# Minibinder substitutions against glutathione peroxidase

The target is a eukaryotic glutathione peroxidase.

Target sequence: MGGFALGLGRILGVGLCSSLAVRSFAVTTKSKDMAESNANNVYAFTVKNNKGEDVSLEQYRGKVLLIVNVASLCGLTDTNYKELAELDDQFREAGLRILAFPCNQFGSQEPGTNEEIVCTRNKYKASFDLFDKIDVNGANTHPLYKYLKNAQSGWFGNGIKWNFTKFLVNKEGIPVERHAPTTPPSKLVPQIKKLLEQ

Starting binder sequence: SAEEDARQGRIFLRLMEQLHVLIYRLHENDSEDDTQIQALVALIAKRVRLNAERRRALFFFVGDLFSDHPKHRKRMLAIIRAN

Backbone model:
Amino acid sequence: MGGFALGLGRILGVGLCSSLAVRSFAVTTKSKDMAESNANNVYAFTVKNNKGEDVSLEQYRGKVLLIVNVASLCGLTDTNYKELAELDDQFREAGLRILAFPCNQFGSQEPGTNEEIVCTRNKYKASFDLFDKIDVNGANTHPLYKYLKNAQSGWFGNGIKWNFTKFLVNKEGIPVERHAPTTPPSKLVPQIKKLLEQ
Amino acid sequence: SAEEDARQGRIFLRLMEQLHVLIYRLHENDSEDDTQIQALVALIAKRVRLNAERRRALFFFVGDLFSDHPKHRKRMLAIIRAN
């Protein structure tokens, strides 16, 4: 095995093959963890799609992102999903990507399977990207949301307060705004246009 | 009791969801008329008057929910303090 074996060969001393293989895998894993820990933008993060497959956020480089924690059974779901679908239709070709993360931490309002959650989104004829269910608060907070919350905090610390909290991310992957659940997606249009023009 | 506190907690969460819906509609319609929201904030504040954790939650949620509308925010925080 060419380049990988050569890299391992250069550090070969005593305990050659097994030591190098373990070190190589450990270095790769450690480098990924450190990149997320030291992230300066959202592109360092990996999330899971609704099929449980890893998706690197690097694929969104150069796009304006609207990142939203969502729930299917919330009183705000109907209005938010309608407007998110409209924003996606209006701005997708211009470079907006809406990333929706189901979360069951607020009133247990997202209890369903990924298939049921996708089915609910589809009722709104929506094509925005829907990911695997995550935690946004507490000990098991997804690393992406730890980053977003530190970059754009709320009133009493950085915790997410309810379903449909919104983060706007500029074309360099920097979270630049956080908006309350009660801010309709349509009210973000002026700022989305501004970020798309940069 | 634990059971009574749990029941009061569920009622509080339902009232907070209703508050979210009313504030959303206010912003959706570009309305300046926050009279219904004022009444609901006052009701919640009175209901949780003796529960410091829930009063703090109401105070900070109202601050966050009106993050884009400081005039409404100031009025609602004053109502919480008054009740």
């Amino acid at each position: 095995m060419g380049g990988f074996a050569l890299g391992l060969g250069r550090i070969l001393g005593v305990g050659l093959c097994s030591s190098l293989a373990v070190r190589s895998f450990a270095v790769t894993t450690k480098s990924k963890d450190m990149a997320e820990s030291n992230a300066n933008n959202v592109y360092a993060f990996t999330v899971k799609n609704n099929k449980g497959e890893d998706v690197s956020l690097e694929q969104y480089r150069g796009k304006v992102l609207l990142i939203v924690n969502v729930a299917s059974l919330c009183g705000l779901t109907d209005t938010n999903y309608k407007e998110l679908a409209e924003l996606d239709d209006q701005f997708r070709e211009a470079g907006l990507r809406i990333l929706a993360f189901p979360c069951n931490q607020f009133g247990s309002q997202e209890p369903g399977t990924n298939e049921e959650i996708v089915c609910t989104r589809n009722k709104y004829k929506a094509s925005f990207d829907l990911f695997d269910k995550i935690d946004v608060n507490g000990a098991n907070t997804h690393p992406l949301y730890k980053y977003l919350k530190n970059a754009q905090s709320g009133w009493f610390g950085n915790g997410i307060k309810w379903n449909f909290t919104k983060f706007l991310v500029n074309k360099e992957g920097i979270p630049v705004e956080r908006h309350a659940p009660t801010t309709p997606p349509s009210k973000l249009v002026p700022q989305i246009k501004k970020l798309l023009e940069q | 009791s634990a059971e009574e506190d749990a029941r009061q907690g569920r009622i509080f969460l339902r009232l907070m969801e209703q508050l979210h819906v009313l504030i959303y509609r206010l912003h959706e319609n570009d309305s300046e008329d926050d009279t219904q929201i004022q009444a609901l904030v006052a009701l919640i504040a009175k209901r949780v008057r003796l529960n410091a954790e829930r009063r703090r939650a109401l105070f900070f949620f109202v601050g966050d929910l009106f993050s884009d509308h400081p005039k409404h925010r100031k009025r609602m925080l004053a109502i919480i303090r008054a009740n």

Every structure and outcome here is computed, and none comes from a binding measurement.

## Binder helices 1 and 3

Q: In trial 1, how does the binder substitution F61→I compare with the start?

A: It ranks higher and becomes the current lead. In helix 3, F61 rests against target K161, whereas the smaller isoleucine only grazes it. Hydrogen bonds to target T182 and H179 disappear, so the contacts do not readily explain the gain.

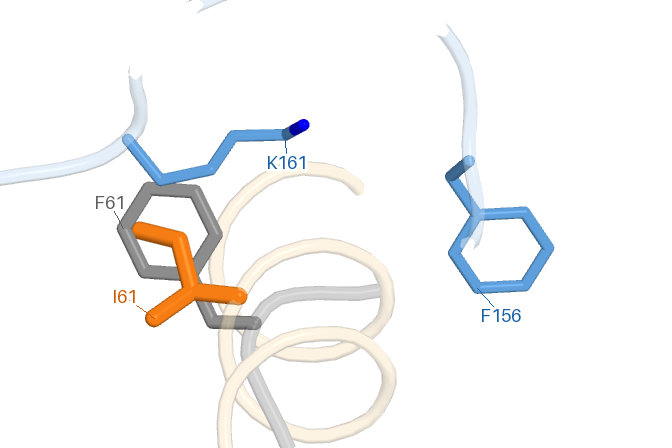
F61→I beside target F156 and K161, with the old side chain gray, the new one orange and target residues blue. In every panel, a dashed line is a polar contact in that particular model; only those that persist from model to model count as bonds in the text.

Q: How does I23→T + I61→D fare in trial 2?

A: It scores below the current lead. T23 in helix 1 still meets target T182, and D61 remains at the edge of target K161, which gains a salt bridge with binder D64. Making either hydrophobic position polar may be the cost.

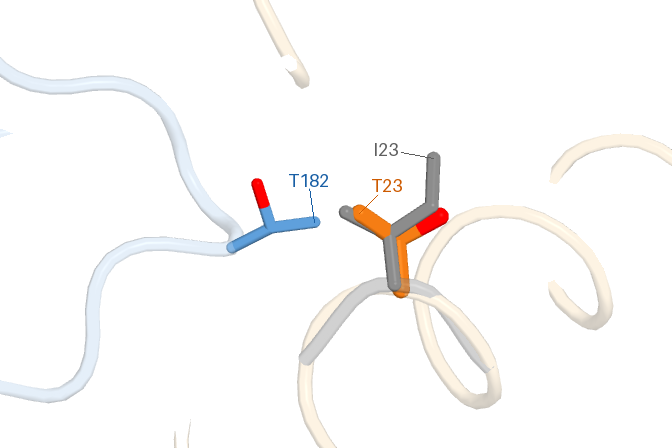
I23→T beside target T182.

Q: What follows from L13→R + Y24→L in trial 3?

A: The variant ranks far lower and cannot be placed reliably on the target. In the current lead, L13 meets target W162, while Y24 spans target L76, T79, T182, P184 and P185. Losing that broad ring or adding a charge could be responsible.

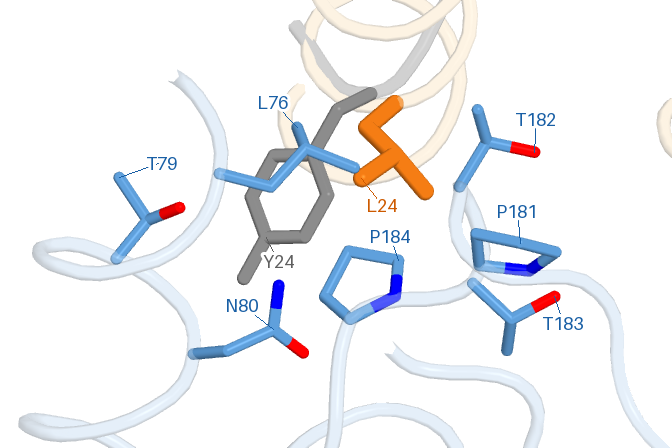
Y24→L, laid onto the earlier design's pose, near target L76, T79, T182 and P184.

## Around target E83, T182 and F156

Q: Where does trial 4, E28→K + S67→E, rank?

A: It is superior by the score, and both substitutions carry forward. In helix 1, K28 replaces a like-charge pairing with a salt bridge to target E83 and also touches target P184. Loop residue S67 has no steady partner, but E67 hydrogen-bonds to target H179, T183 and the A180 backbone. Either change could account for the gain.

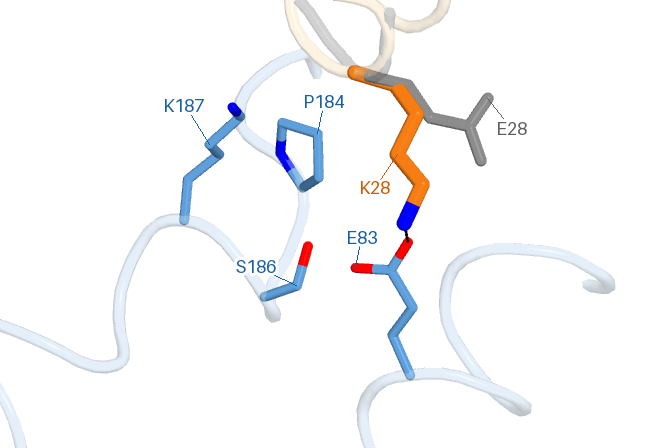
E28→K near target E83, P184, S186 and K187.

Q: What does I23→V alone do in trial 5?

A: It ranks lower. Valine, one carbon smaller, still reaches target T182, but binder H27 loses its hydrogen bond to that residue's backbone, and binder D64 loses packing against target G154 and W155. The cost in this sequence may be indirect.

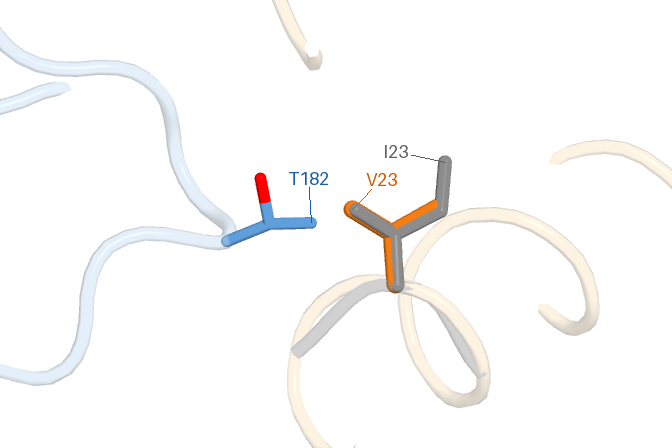
I23→V beside target T182.

Q: How does F59→Y + I61→M compare in trial 6?

A: The pair is inferior by the score. These helix 3 positions keep their respective target partners, F156 and K161. Hydrogen bonds to target T182 and H179 are lost elsewhere, perhaps reflecting a small shift in fit.

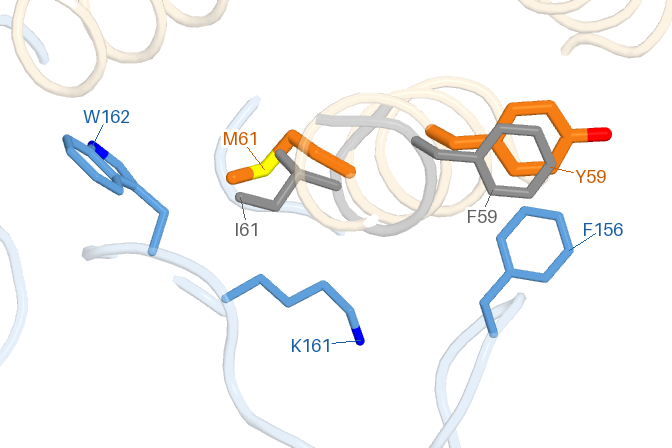
I61→M and F59→Y near target F156, K161 and W162.

## Helix 1 and the target loops at G75 and Q109

Q: Trial 7 makes E17→K + K28→Y. What happens?

A: It scores far below the current lead, with no dependable binding arrangement. Binder E17 hydrogen-bonds to target Q109 and the G75 backbone, and lysine cannot accept such bonds. Tyrosine at 28 also gives up the charge that pairs with target E83, so either substitution may be at fault.

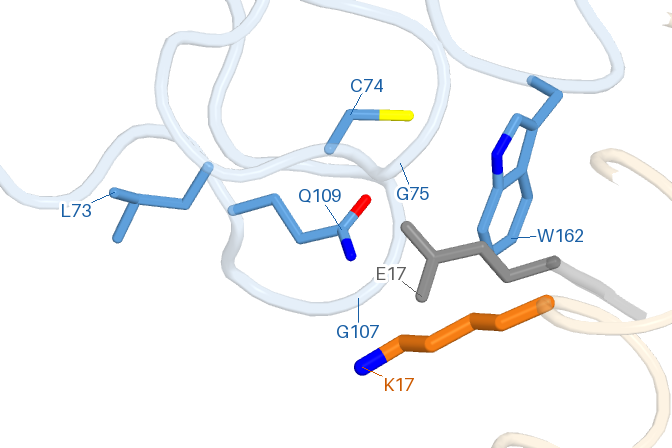
E17→K near target G75, Q109 and W162.

Q: What is the result of E17→I + I23→F + Y24→M in trial 8?

A: The design ranks far lower, and its placement is uncertain. It removes both the carboxylate facing target Q109 and the ring covering target L76 and P184, while adding bulk near target T182. Their separate effects are unknown.

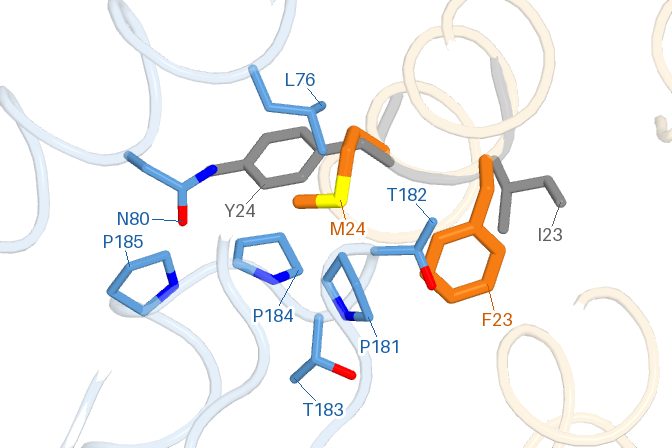
Y24→M and I23→F, laid onto the earlier design's pose, near target L76, T182 and P184.

Q: How does E17→D fare by itself in trial 9?

A: It scores below the current lead. The shorter acid keeps the hydrogen bonds to target G75 and Q109 but loses contact with target W162. That may matter, as may the loss of hydrogen bonds to target T182, despite new polar contacts with target S186 and R178.

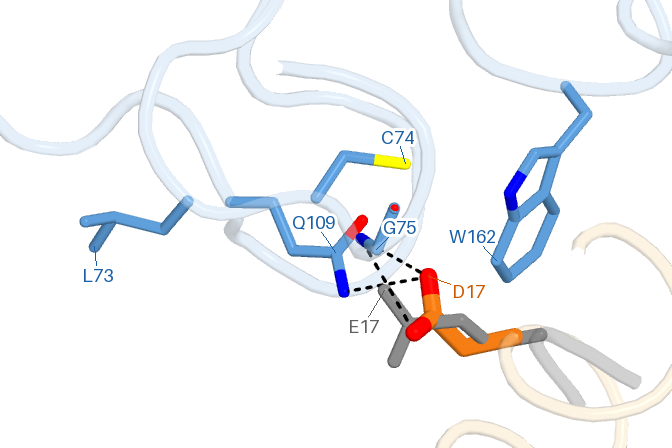
E17→D near target G75, Q109 and W162.

## The target loops at W155, W162 and T182

Q: Where does F60→L + L65→P place in trial 10?

A: It is far inferior by the score. L60 still meets target F156, but P65 lacks the backbone hydrogen bond that L65 makes to target T182 in the current lead. Proline may also distort helix 3, and nearby binder D64 and E67 both lose hydrogen bonds.

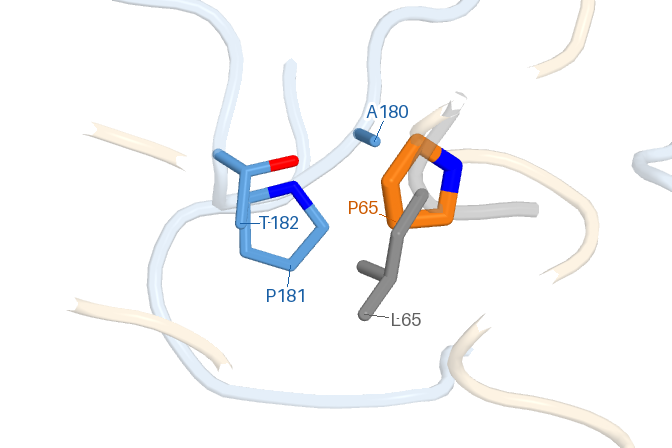
L65→P beside target A180, P181 and T182.

Q: What does Y24→H + L65→Y + R73→V yield in trial 11?

A: It ranks far lower. H24 gains hydrogen bonds to target T79 and T182 but no longer reaches target P185. Y65 touches more of the target loop yet loses the backbone bond to T182, and V73 in helix 4 gives up contact with target W155. The new bonds apparently do not offset the losses.

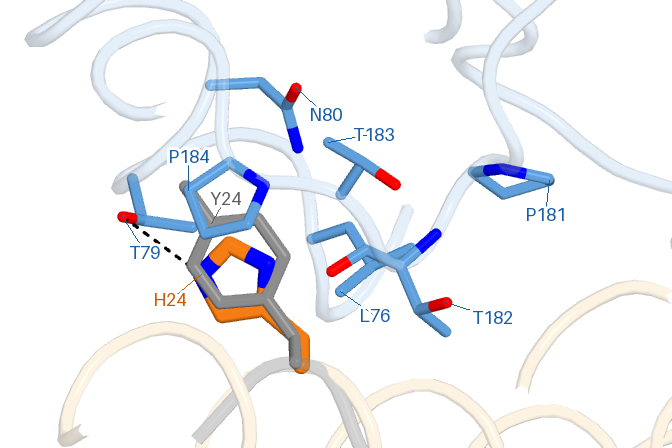
Y24→H near target L76, T79, T182 and P184.

Q: Trial 12 combines E17→K + D64→Q + E67→L. How does it rank?

A: Far lower, and no trustworthy complex emerges. All three acids make polar contacts in the current lead, including the salt bridge from binder D64 to target K161. E17→K recurs from trial 7, but neither trial isolates it.

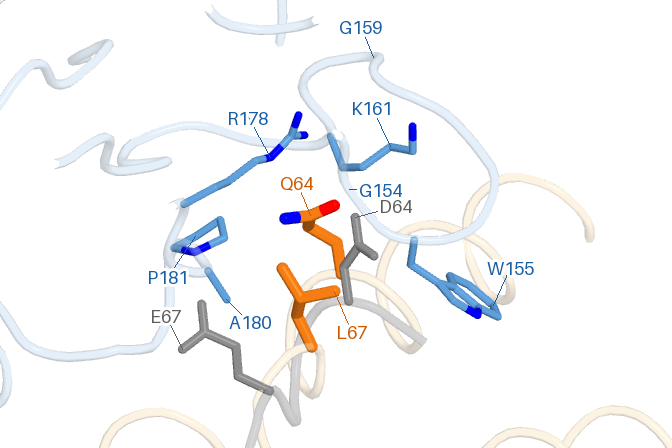
D64→Q and E67→L near target W155, K161, R178 and A180.

Q: How does L13→I + H20→Y + V21→E do in trial 13?

A: This helix 1 variant scores far below the current lead. I13 only brushes target W162, and Y20 meets target L76 while losing histidine's contacts with P181 and T182. E21 makes little of valine's contact with target G75. Together these suggest a poorer fit.

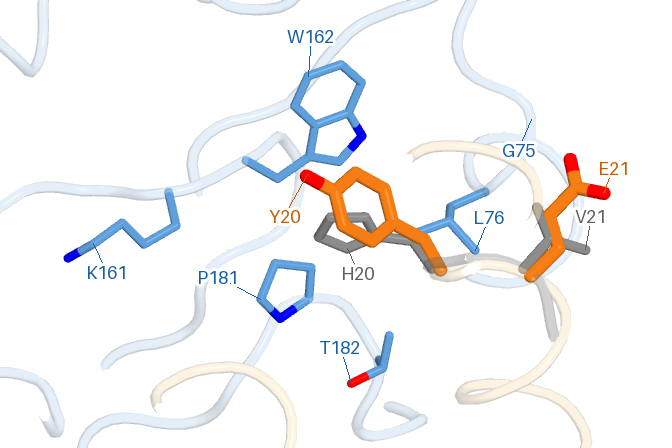
H20→Y and V21→E near target G75, L76, W162 and T182.

Q: What is the effect of H27→F in trial 14?

A: The design ranks far lower. Phenylalanine lies against target T182 but cannot hydrogen-bond to its backbone as histidine does. Contacts with target P184 and H179 also go. A smaller, polar ring seems to suit this helix 1 site.

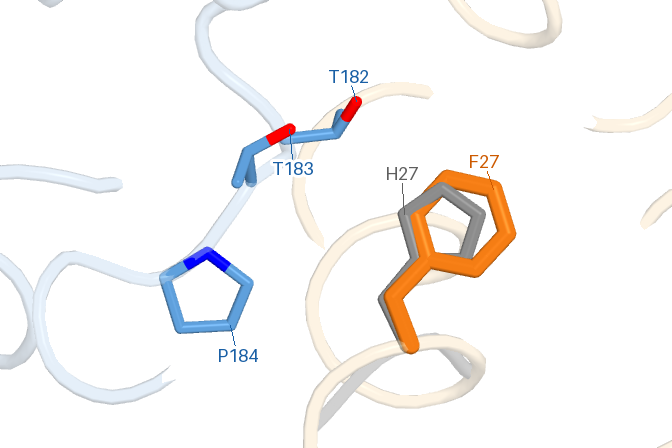
H27→F beside target T182, T183 and P184.

Q: How does I23→V + D30→T + D64→E compare in trial 15?

A: It is inferior by the score. V23 still meets target T182, but loop residue T30 forfeits the salt bridge to target K187. E64 pairs with target K161 and R178 while losing hydrogen bonds to the target backbone at W155 and F156. Any of the three could contribute.

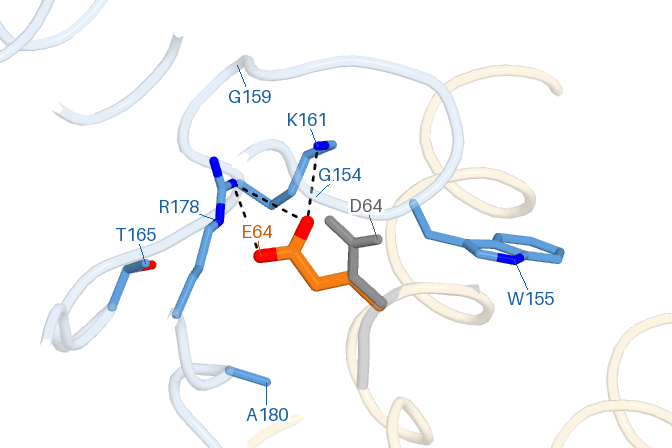
D64→E near target W155, K161 and R178.

Q: What comes of M16→I + F60→E + L65→M in trial 16?

A: It scores above the current lead and replaces it. I16 in helix 1, E60 and M65 keep their respective target partners, W162, F156 and T182. Binder D64 loses some contact with target W155 and F156, so the contacts leave the gain unexplained.

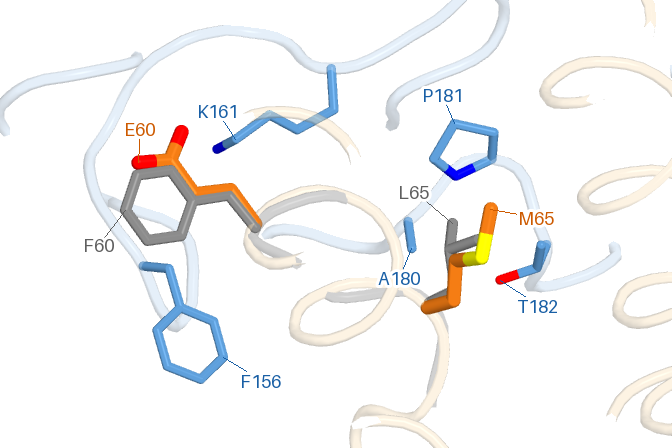
L65→M and F60→E near target F156, K161 and T182.

Q: Where does L13→Y + H20→N + I61→E stand in trial 17?

A: It ranks far lower. Y13 and E61 stay against target W162 and K161, respectively, but N20 no longer reaches target P181. Trial 13 shares that loss, which suggests a role for H20 without isolating it.

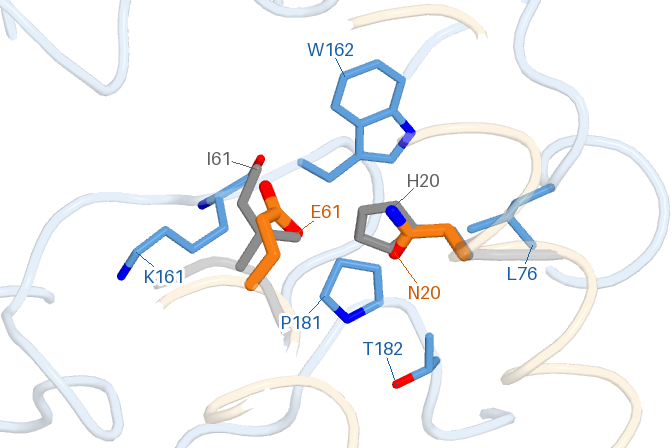
H20→N and I61→E near target K161, W162, P181 and T182.

Q: How does E17→D + I23→V fare in trial 18?

A: It ranks higher and becomes the current lead, although each substitution alone ranks lower in an earlier background. D17 now holds target W162 as well as G75 and Q109, and V23 stays against target T182. Binder L13 gains target G107 and binder E60 takes over from I61 against target K161, while hydrogen bonds to T182 disappear. The reversal could stem from the pairing or from the trial 16 substitutions.

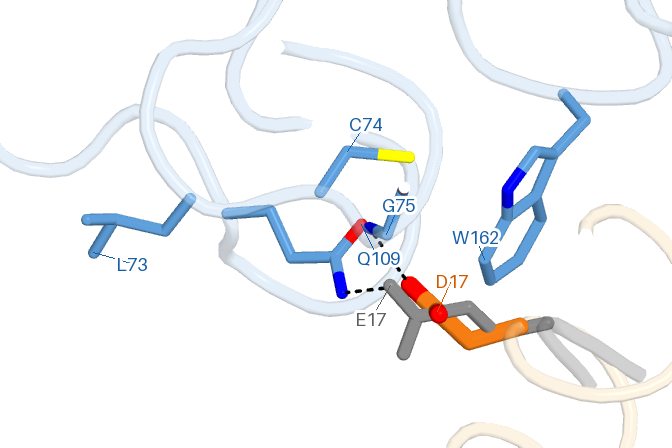
E17→D near target G75, Q109 and W162.

## The whole interface

The best design overall comes from trial 18 and ranks far higher than the start. It carries M16→I + E17→D + I23→V + E28→K + F60→E + F61→I + L65→M + S67→E, and its interface is predicted with confidence.

Final binder sequence: SAEEDARQGRIFLRLIDQLHVLVYRLHKNDSEDDTQIQALVALIAKRVRLNAERRRALFEIVGDMFEDHPKHRKRMLAIIRAN

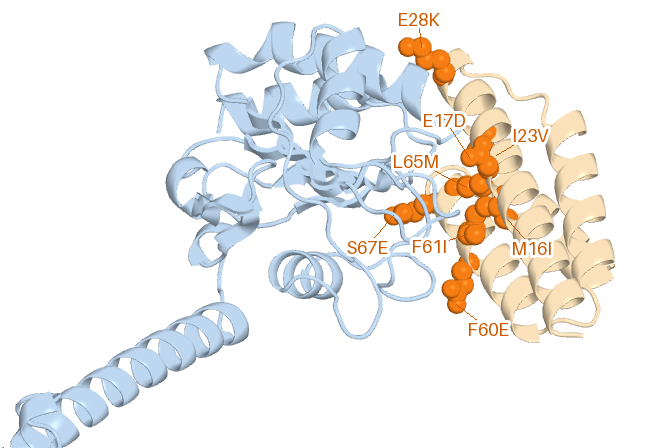
The final complex, with the target pale blue, the binder pale orange and side chains that differ from the start as orange spheres.

The predictions favor an interface carried mainly by binder helix 1. An acid at 17 hydrogen-bonds to target G75 and Q109, with its preferred length depending on the surrounding sequence. Aliphatic residues at 13 and 16 join H20 around target W162, and Y24 covers the target patch from L76 to P185. A branched hydrophobic residue at 23 and histidine at 27 sit against target T182, as does leucine or methionine at 65 in helix 3.

Complementary charges surround this core: binder K28 with target E83, binder D30 with target K187, and binder D64 with target K161. Binder E67 is retained but shows no steady contact in the final model.

The predictions disfavor phenylalanine at 27. They also disfavor combinations that remove the acid at 17, replace H20 or Y24, or put proline at 65, although none of those changes is tested alone.